Mutating a nanobody against an Actinomyces excisionase

The target, excisionase from Actinomyces: MSTTFLTIADVAERLQLSAQGVRSLILSGDLPAIQVGARHLWRVPEDAFDAYVERQLASTREMVAAGRGEG

The starting nanobody, numbered sequentially rather than by an antibody scheme: EVQLVESGGGLVQAGGSLRLSCAASGFTVSRRNMYWYRQAPGKEREWVAAIFRNGGTFYADSVKGRFTISRDNSKNTVYLQMNSLKPEDTAVYYCNVYLQDASGTWTEYWGQGTQVTVSS

Folding the sequences together gives this model.
């Protein structure tokens, strides 16, 4: 049972964020990730990334429904 | 004060089971991604399992199907249930978290570790 992993660079490209921004999401716990290898490189399970995106879309939908999505 | 205290290690025969505990203080375990790592003699520390803030779990391939990470939020404790233990699982096991201080700096915290020894 293999899981596809995204690097910080992969996530940054998909979300249009800096690498530092992605790292902050990981460290805060908003984005699930693990560290692998001797260099402790961050890896994000692809299904965890997809779930993160789904949560952001749902949050945006709620904000728009409440009339707060202008900003 | 942030502390992580691992316990539950010991000597067990191959095929046996152990449950490790990581009692946390100074922060709430359910609000963070929490990790188990292990380090065998002469080897680098390696990731074993994670429980994420959202409750999801993830495991290294070498332990998948044998180990289960969980948490009890009322006790602010993370567990690692280890079944079907093998001599290759012999290591010091550590729990780990990242926390942000008042200045905005992220700091990595580790427990002292608990020794697991699996005899053949």
């Amino acid at each position: 049972m293999s899981t596809t992993f995204l690097t910080i660079a992969d996530v940054a490209e998909r979300l249009q964020l800096s690498a530092q921004g992605v790292r902050s999401l990981i460290l805060s716990g908003d984005l699930p990730a693990i560290q692998v290898g001797a260099r402790h490189l961050w890896r994000v399970p692809e299904d965890a990334f997809d779930a993160y995106v789904e949560r952001q879309l749902a949050s945006t939908r709620e904000m728009v429904a409440a009339g707060r999505g202008e900003g | 004060e942030v502390q992580l205290v691992e316990s539950g290690g010991g000597l067990v025969q191959a095929g046996g089971s152990l449950r490790l505990s990581c009692a946390a203080s100074g922060f709430t375990v359910s609000r963070r991604n929490m990790y188990w790592y292990r380090q065998a003699p002469g080897k680098e520390r390696e990731w074993v399992a994670a429980i994420f803030r959202n409750g999801g779990t993830f495991y290294a391939d070498s332990v998948k199907g044998r180990f289960t990470i969980s948490r009890d939020n009322s006790k602010n404790t993370v567990y690692l249930q280890m079944n079907s233990l093998k001599p290759e699982d012999t290591a010091v096991y550590y729990c780990n978290v990242y926390l942000q201080d008042a200045s905005g700096t992220w700091t990595e915290y580790w427990g002292q570790g608990t020794q697991v020894t699996v005899s053949s």

Every structure and outcome described here was predicted by computation, and no affinity was measured.

Trial 1 made the mutation N33V in the binder's CDR1, where the asparagine hydrogen-bonded to the backbone of target I26 and L31 and rested against target G29. The mutation was predicted to impair binding, so the starting design remained the running best. The variant could not be placed on the target with confidence. Valine is close to asparagine in size, but its side chain cannot form hydrogen bonds, which probably left the target's backbone groups without a partner.

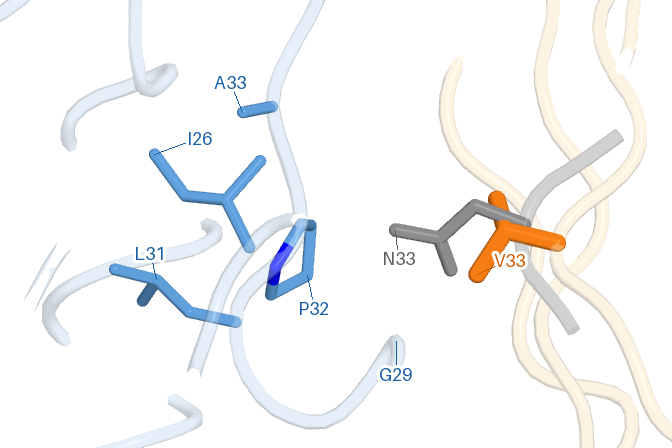
N33V beside target I26, G29 and L31, with the old side chain in gray, the new one in orange and target residues in blue. These views use one predicted model apiece and draw its polar contacts as dashes; some don't hold up in repeat predictions, and the text doesn't count them.

Trial 2 combined R53I and F58V in CDR2. Binder R53 formed a salt bridge with target D30, hydrogen-bonded to the backbone of S28 and lay against G29, while binder F58 covered target T3, F5 and P45. Predicted affinity decreased, and no reliable complex emerged. Isoleucine carries no charge and valine offers less surface than a phenyl ring, so either mutation, or both, could have been responsible.

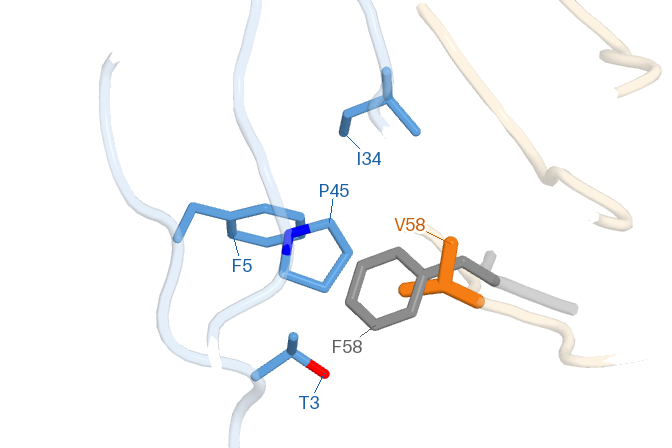
F58V with target T3, F5, I34 and P45.

Trial 3 introduced L99A in CDR3, at a leucine that made no consistent contact with the target. This mutation was expected to enhance affinity greatly, and it was carried forward in the new running best. The alanine made no consistent contact either, so the contacts do not explain the gain. One possibility is that a smaller side chain helped the loop settle, with binder Y98 and W106 better presented to the target.

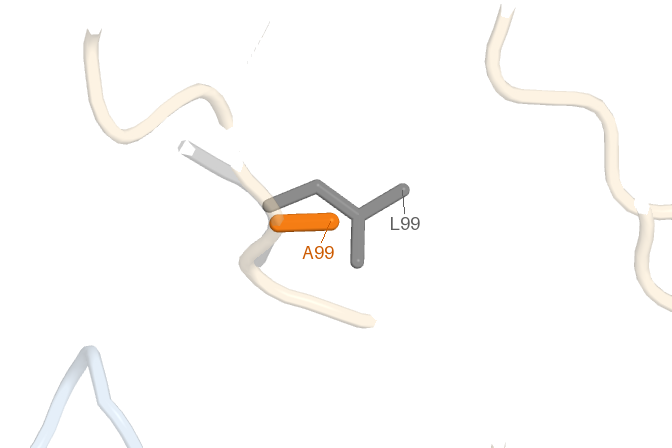
L99A, with no target residue near enough to be drawn.

Trial 4 tested F58E in CDR2. In the running best, the phenylalanine lay on a largely nonpolar patch formed by target T3, F5, I34 and P45. Predicted affinity decreased sharply, and the variant's position on the target was uncertain. Burying a carboxylate means stripping away its water, a cost that this patch probably could not repay.

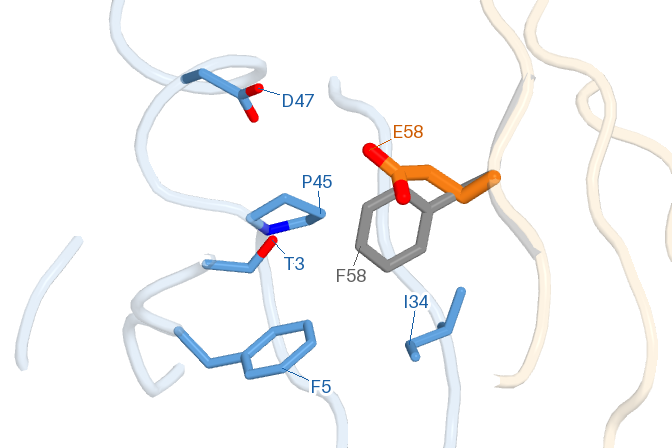
F58E laid onto the earlier design's pose, near target T3, F5, I34, P45 and D47.

Trial 5 made F52L, changing a CDR2 ring that sat against target P32 and A33. The mutation was predicted to impair binding severely and gave no dependable model of the complex. Leucine is also hydrophobic, which suggests that nonpolar character alone was insufficient. Aromatic faces pack well against proline rings, and a branched side chain may not have reproduced that fit.

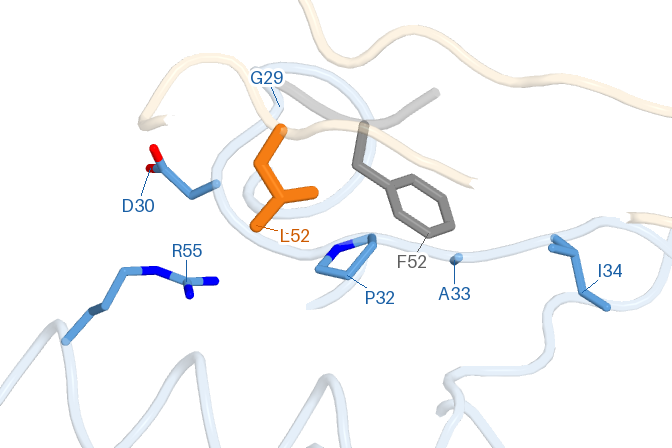
F52L with target P32, A33 and their neighbours.

Trial 6 brought Y35S into CDR1. The tyrosine hydrogen-bonded to the backbone of target A33 and pressed against A33 and I34. A large decrease in predicted affinity followed, with no clear binding arrangement. Serine keeps a hydroxyl but holds it much closer to the main chain, so it likely lacked both the reach for the hydrogen bond and the ring's packing surface.

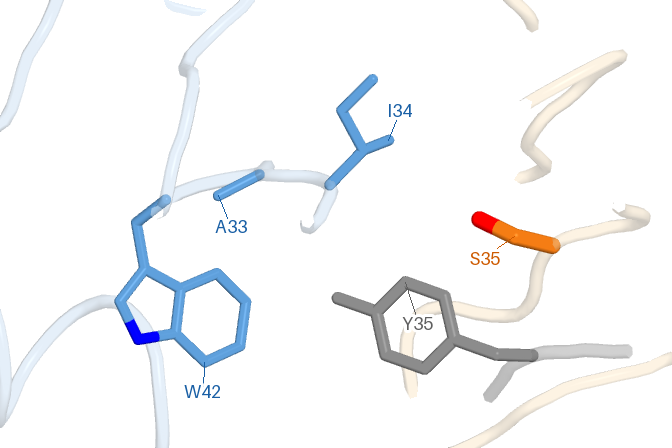
Y35S with target A33, I34 and W42.

Trial 7 tested R32D in CDR1, where the arginine of the running best only grazed target L27 and S28. The mutation was expected to reduce affinity greatly, and the new contacts could not be assigned. Such light contact does not account for so large an effect. These target residues lie at the end of a helix, where exposed backbone carbonyls may have made a negative charge unwelcome.

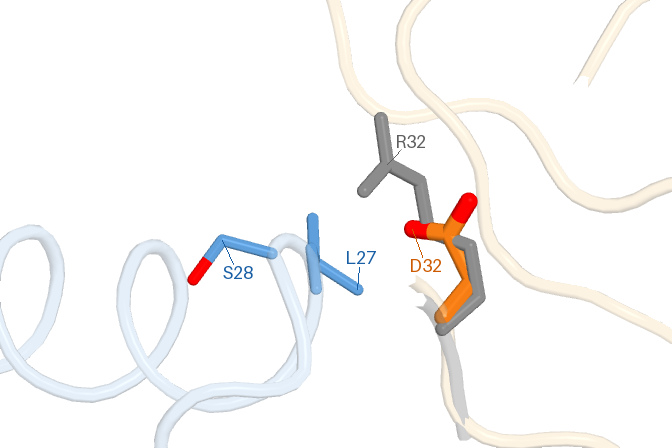
R32D laid onto the earlier design's pose, beside target L27 and S28.

Trial 8 made N33G, at the CDR1 asparagine that bonded to the backbone of target I26 and L31 and touched G29. Predicted affinity decreased steeply, and the nanobody had no well-defined placement. Glycine has no side chain with which to make those bonds, and its flexibility may also have loosened the loop.

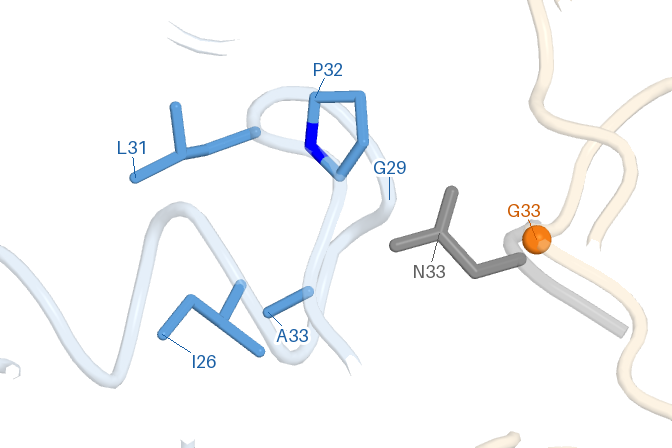
N33G with target I26, G29, L31, P32 and A33.

Trial 9 introduced A50G at the base of CDR2, where the alanine made only faint contact with target I34. This was predicted to impair binding greatly, and no trustworthy complex was obtained. The lost contact seems too small to explain the result. The methyl group may instead have supported nearby binder side chains, or glycine may have destabilized the strand.

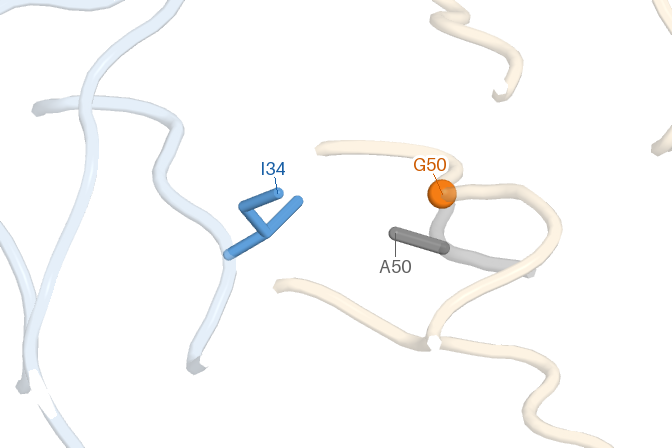
A50G beside target I34.

Trial 10 tested N33Y, again replacing the amide that engaged the target's backbone at I26 and L31. The mutation was expected to reduce affinity substantially, and it left the binding geometry unresolved. Tyrosine can form hydrogen bonds but was probably too long and bulky to make these. Together with valine and glycine, it suggested that binder position 33 suited a compact polar side chain.

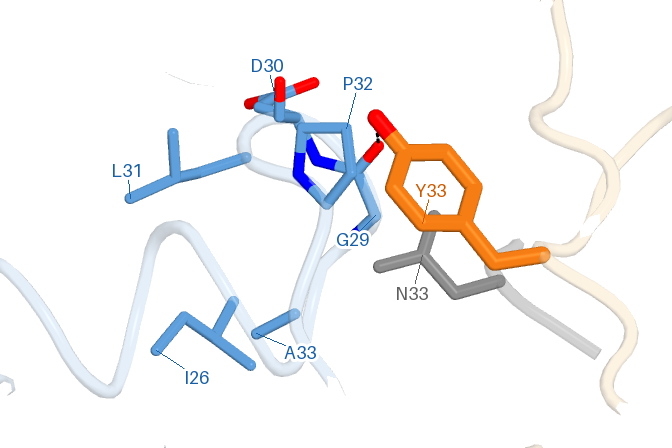
N33Y with target I26 and the stretch from G29 to A33.

Trial 11 made A50R, at the CDR2 alanine that brushed target I34. Predicted affinity decreased greatly, with no convincing fit to the target. A long, charged side chain would plausibly be hard to accommodate beside an isoleucine already contacted by binder Y35, W47 and F58.

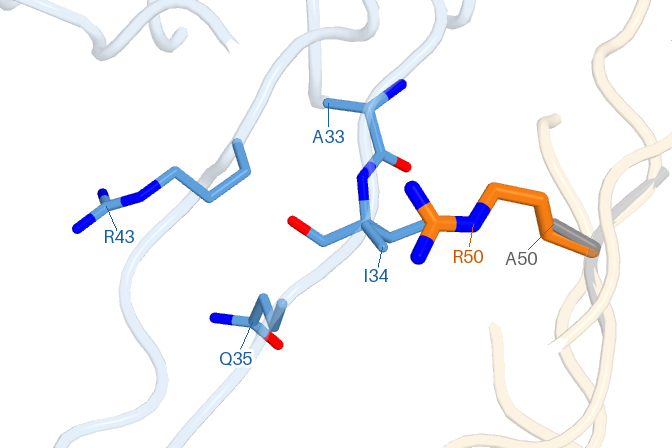
A50R laid onto the earlier design's pose, near target A33, I34, Q35 and R43.

Trial 12 introduced F52G at the CDR2 phenylalanine covering target P32 and A33. The mutation was predicted to impair binding severely. The glycine retained only a glancing contact with target P32, and other contacts shifted. Binder N33 lost its hydrogen bonds to target I26 and L31, instead bonding to the backbone of G29 and leaning on P32. Binder R32 gained a hydrogen bond to the backbone of target L27, while binder F58 lost target T3. The ring therefore seemed to hold its neighbours in register as well as provide packing.

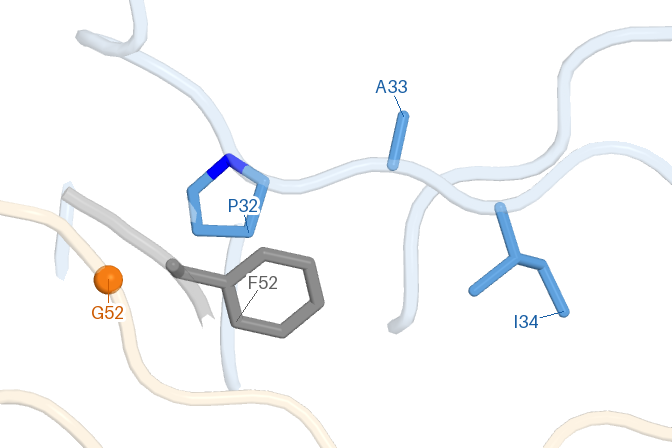
F52G with target P32, A33 and I34.

Trial 13 tested A50Q, returning to the alanine at the edge of target I34. A large decrease in predicted affinity resulted, and the variant could not be positioned reliably. Glutamine is neutral, so charge was not the common problem at this site. With glycine, arginine and glutamine all disfavored, the simplest inference was a small space that a methyl group filled well.

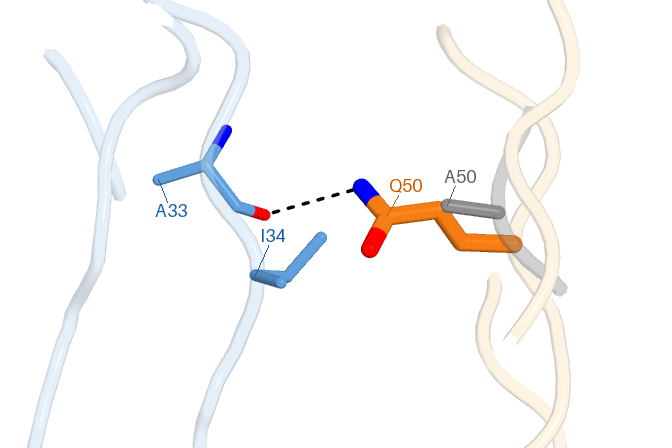
A50Q with target A33 and I34.

Trial 14 paired R53W in CDR2 with Y98E in CDR3. Binder R53 engaged target S28, G29 and D30, while binder Y98 lay against target L27 and W42 and hydrogen-bonded to Q35. The pair was expected to reduce affinity greatly and yielded no credible complex. Tryptophan could not keep the salt bridge to target D30, and glutamate would bring a charge to a hydrophobic surface. Both are plausible causes, but their effects could not be separated.

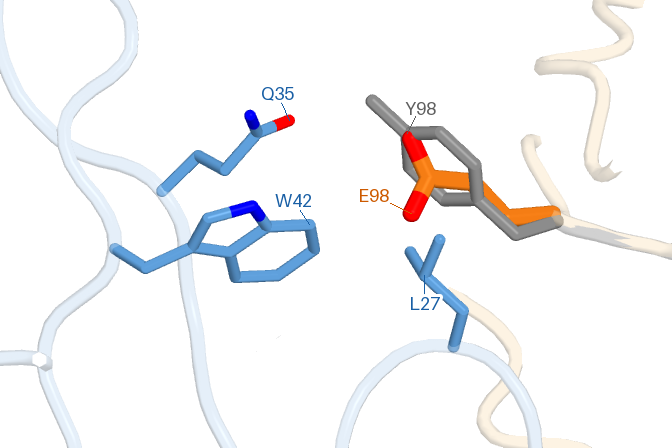
Y98E laid onto the earlier design's pose, near target L27, Q35 and W42.

Trial 15 combined R31S in CDR1 with R53Y in CDR2. Binder R31 only skimmed target S28, whereas binder R53 bonded to that residue's backbone and paired with target D30. Predicted affinity decreased sharply, and the new contacts were uncertain. Removing two positive charges may have weakened attraction to the acidic D30. Every variant lacking binder R53 had fared worse, although each carried a second mutation.

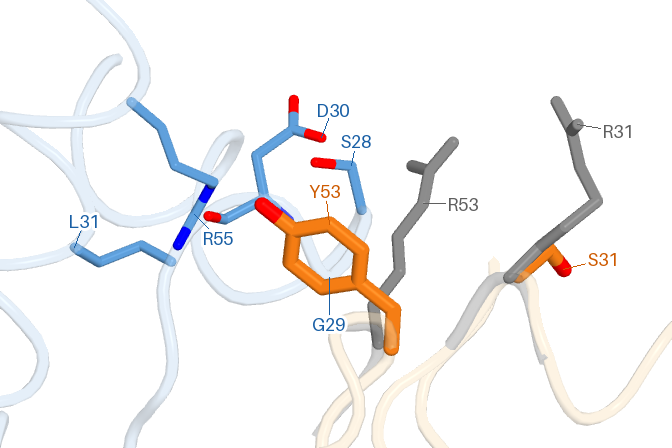
R53Y and R31S laid onto the earlier design's pose, near target S28, G29 and D30.

Trial 16 made Y98W in CDR3, where the tyrosine contacted target L27 and W42 and hydrogen-bonded to Q35. The mutation was predicted to improve binding and joined L99A in the running best. Tryptophan kept the packing against target L27 and W42 but lost the hydrogen bond. Its larger ring probably covered this hydrophobic surface well enough to outweigh that loss.

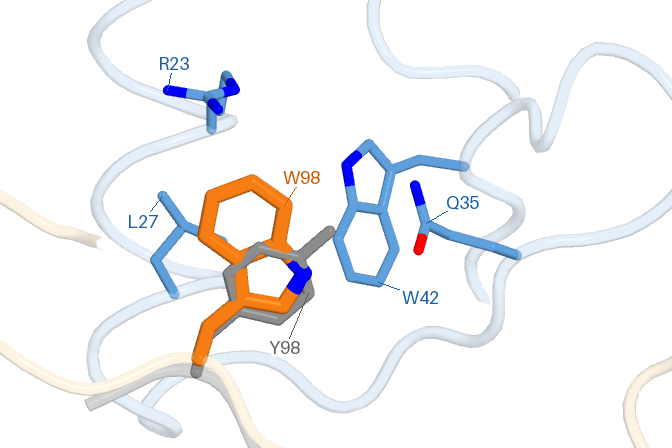
Y98W with target R23, L27, Q35 and W42.

Trial 17 tested R32N, at the CDR1 arginine that lightly touched target L27 and S28. Predicted affinity decreased relative to the running best. The asparagine kept only a marginal contact with target L27. The contacts explain little here, but the results with both aspartate and asparagine were consistent with a preference for arginine's length or positive charge near the helix end.

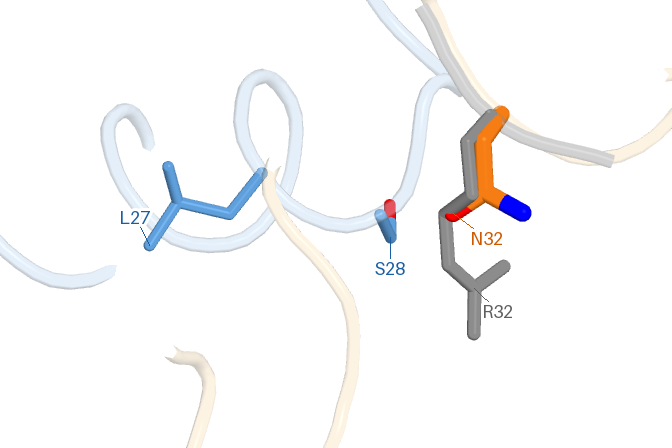
R32N beside target L27 and S28.

Trial 18 paired N54V in CDR2 with W106Y in CDR3. Binder N54 scarcely reached target P32 and R55, and binder W106 rested on target L27 and S28. The pair was expected to enhance affinity, and both mutations entered the running best. Valine nestled against target D30, P32 and R55, while tyrosine kept the tryptophan's partners. Elsewhere, binder E44 gained contact with target A38, and binder N33 lost its hydrogen bond to target I26. Valine may have suited the proline and the nonpolar parts of its charged neighbours, but neither mutation was tested alone.

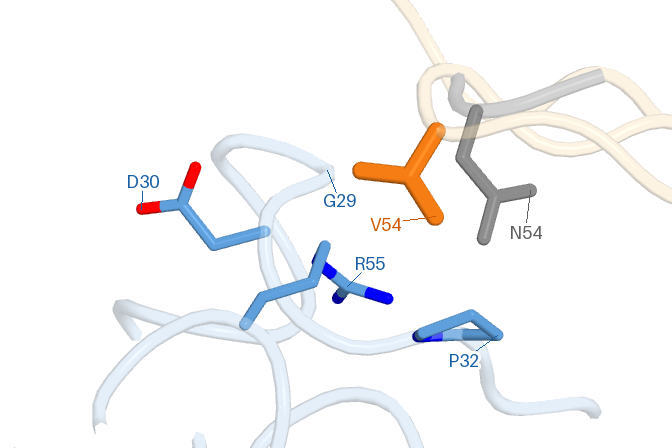
N54V with target G29, D30, P32 and R55.

The overall best design carried N54V, Y98W, L99A and W106Y. Its interface was modelled with confidence, and its predicted affinity was far higher than that of the starting nanobody.

The final sequence: EVQLVESGGGLVQAGGSLRLSCAASGFTVSRRNMYWYRQAPGKEREWVAAIFRVGGTFYADSVKGRFTISRDNSKNTVYLQMNSLKPEDTAVYYCNVWAQDASGTYTEYWGQGTQVTVSS

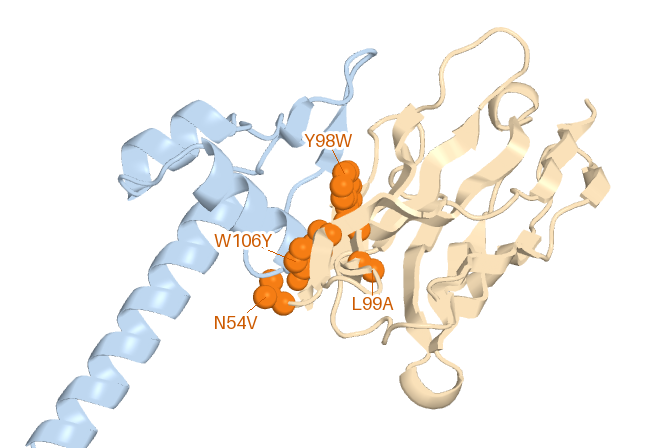
The whole final complex, with the target in pale blue, the binder in pale orange and the side chains that differ from the start as orange spheres.

Taken together, the predictions favored a binder that laid aromatic rings over the target's nonpolar surfaces. Binder F52 covered target P32 and A33, binder Y35, W47 and F58 gathered around target I34, and F58 also reached target T3, F5 and P45. Against target L27 and W42, tryptophan was preferred to tyrosine at binder position 98, even at the cost of a hydrogen bond. Valine at binder position 54 and tyrosine at 106 were favored as a pair, and alanine was preferred to leucine at 99 despite having no regular contact with the target.

The favored polar contacts mostly addressed the target's backbone, through a compact amide at binder position 33, the hydroxyl of binder Y35 and the side chain of binder R53. That arginine also formed a salt bridge with target D30, although its contribution was never isolated. On the binder, the predictions argued against shrinking the rings at 35 and 52, placing acidic side chains at 32 or 58, trading R32 for asparagine, and replacing A50 with glycine or a long polar residue. Positions 32, 50 and 99 showed that a residue with little or no direct contact could still have a large effect on predicted affinity.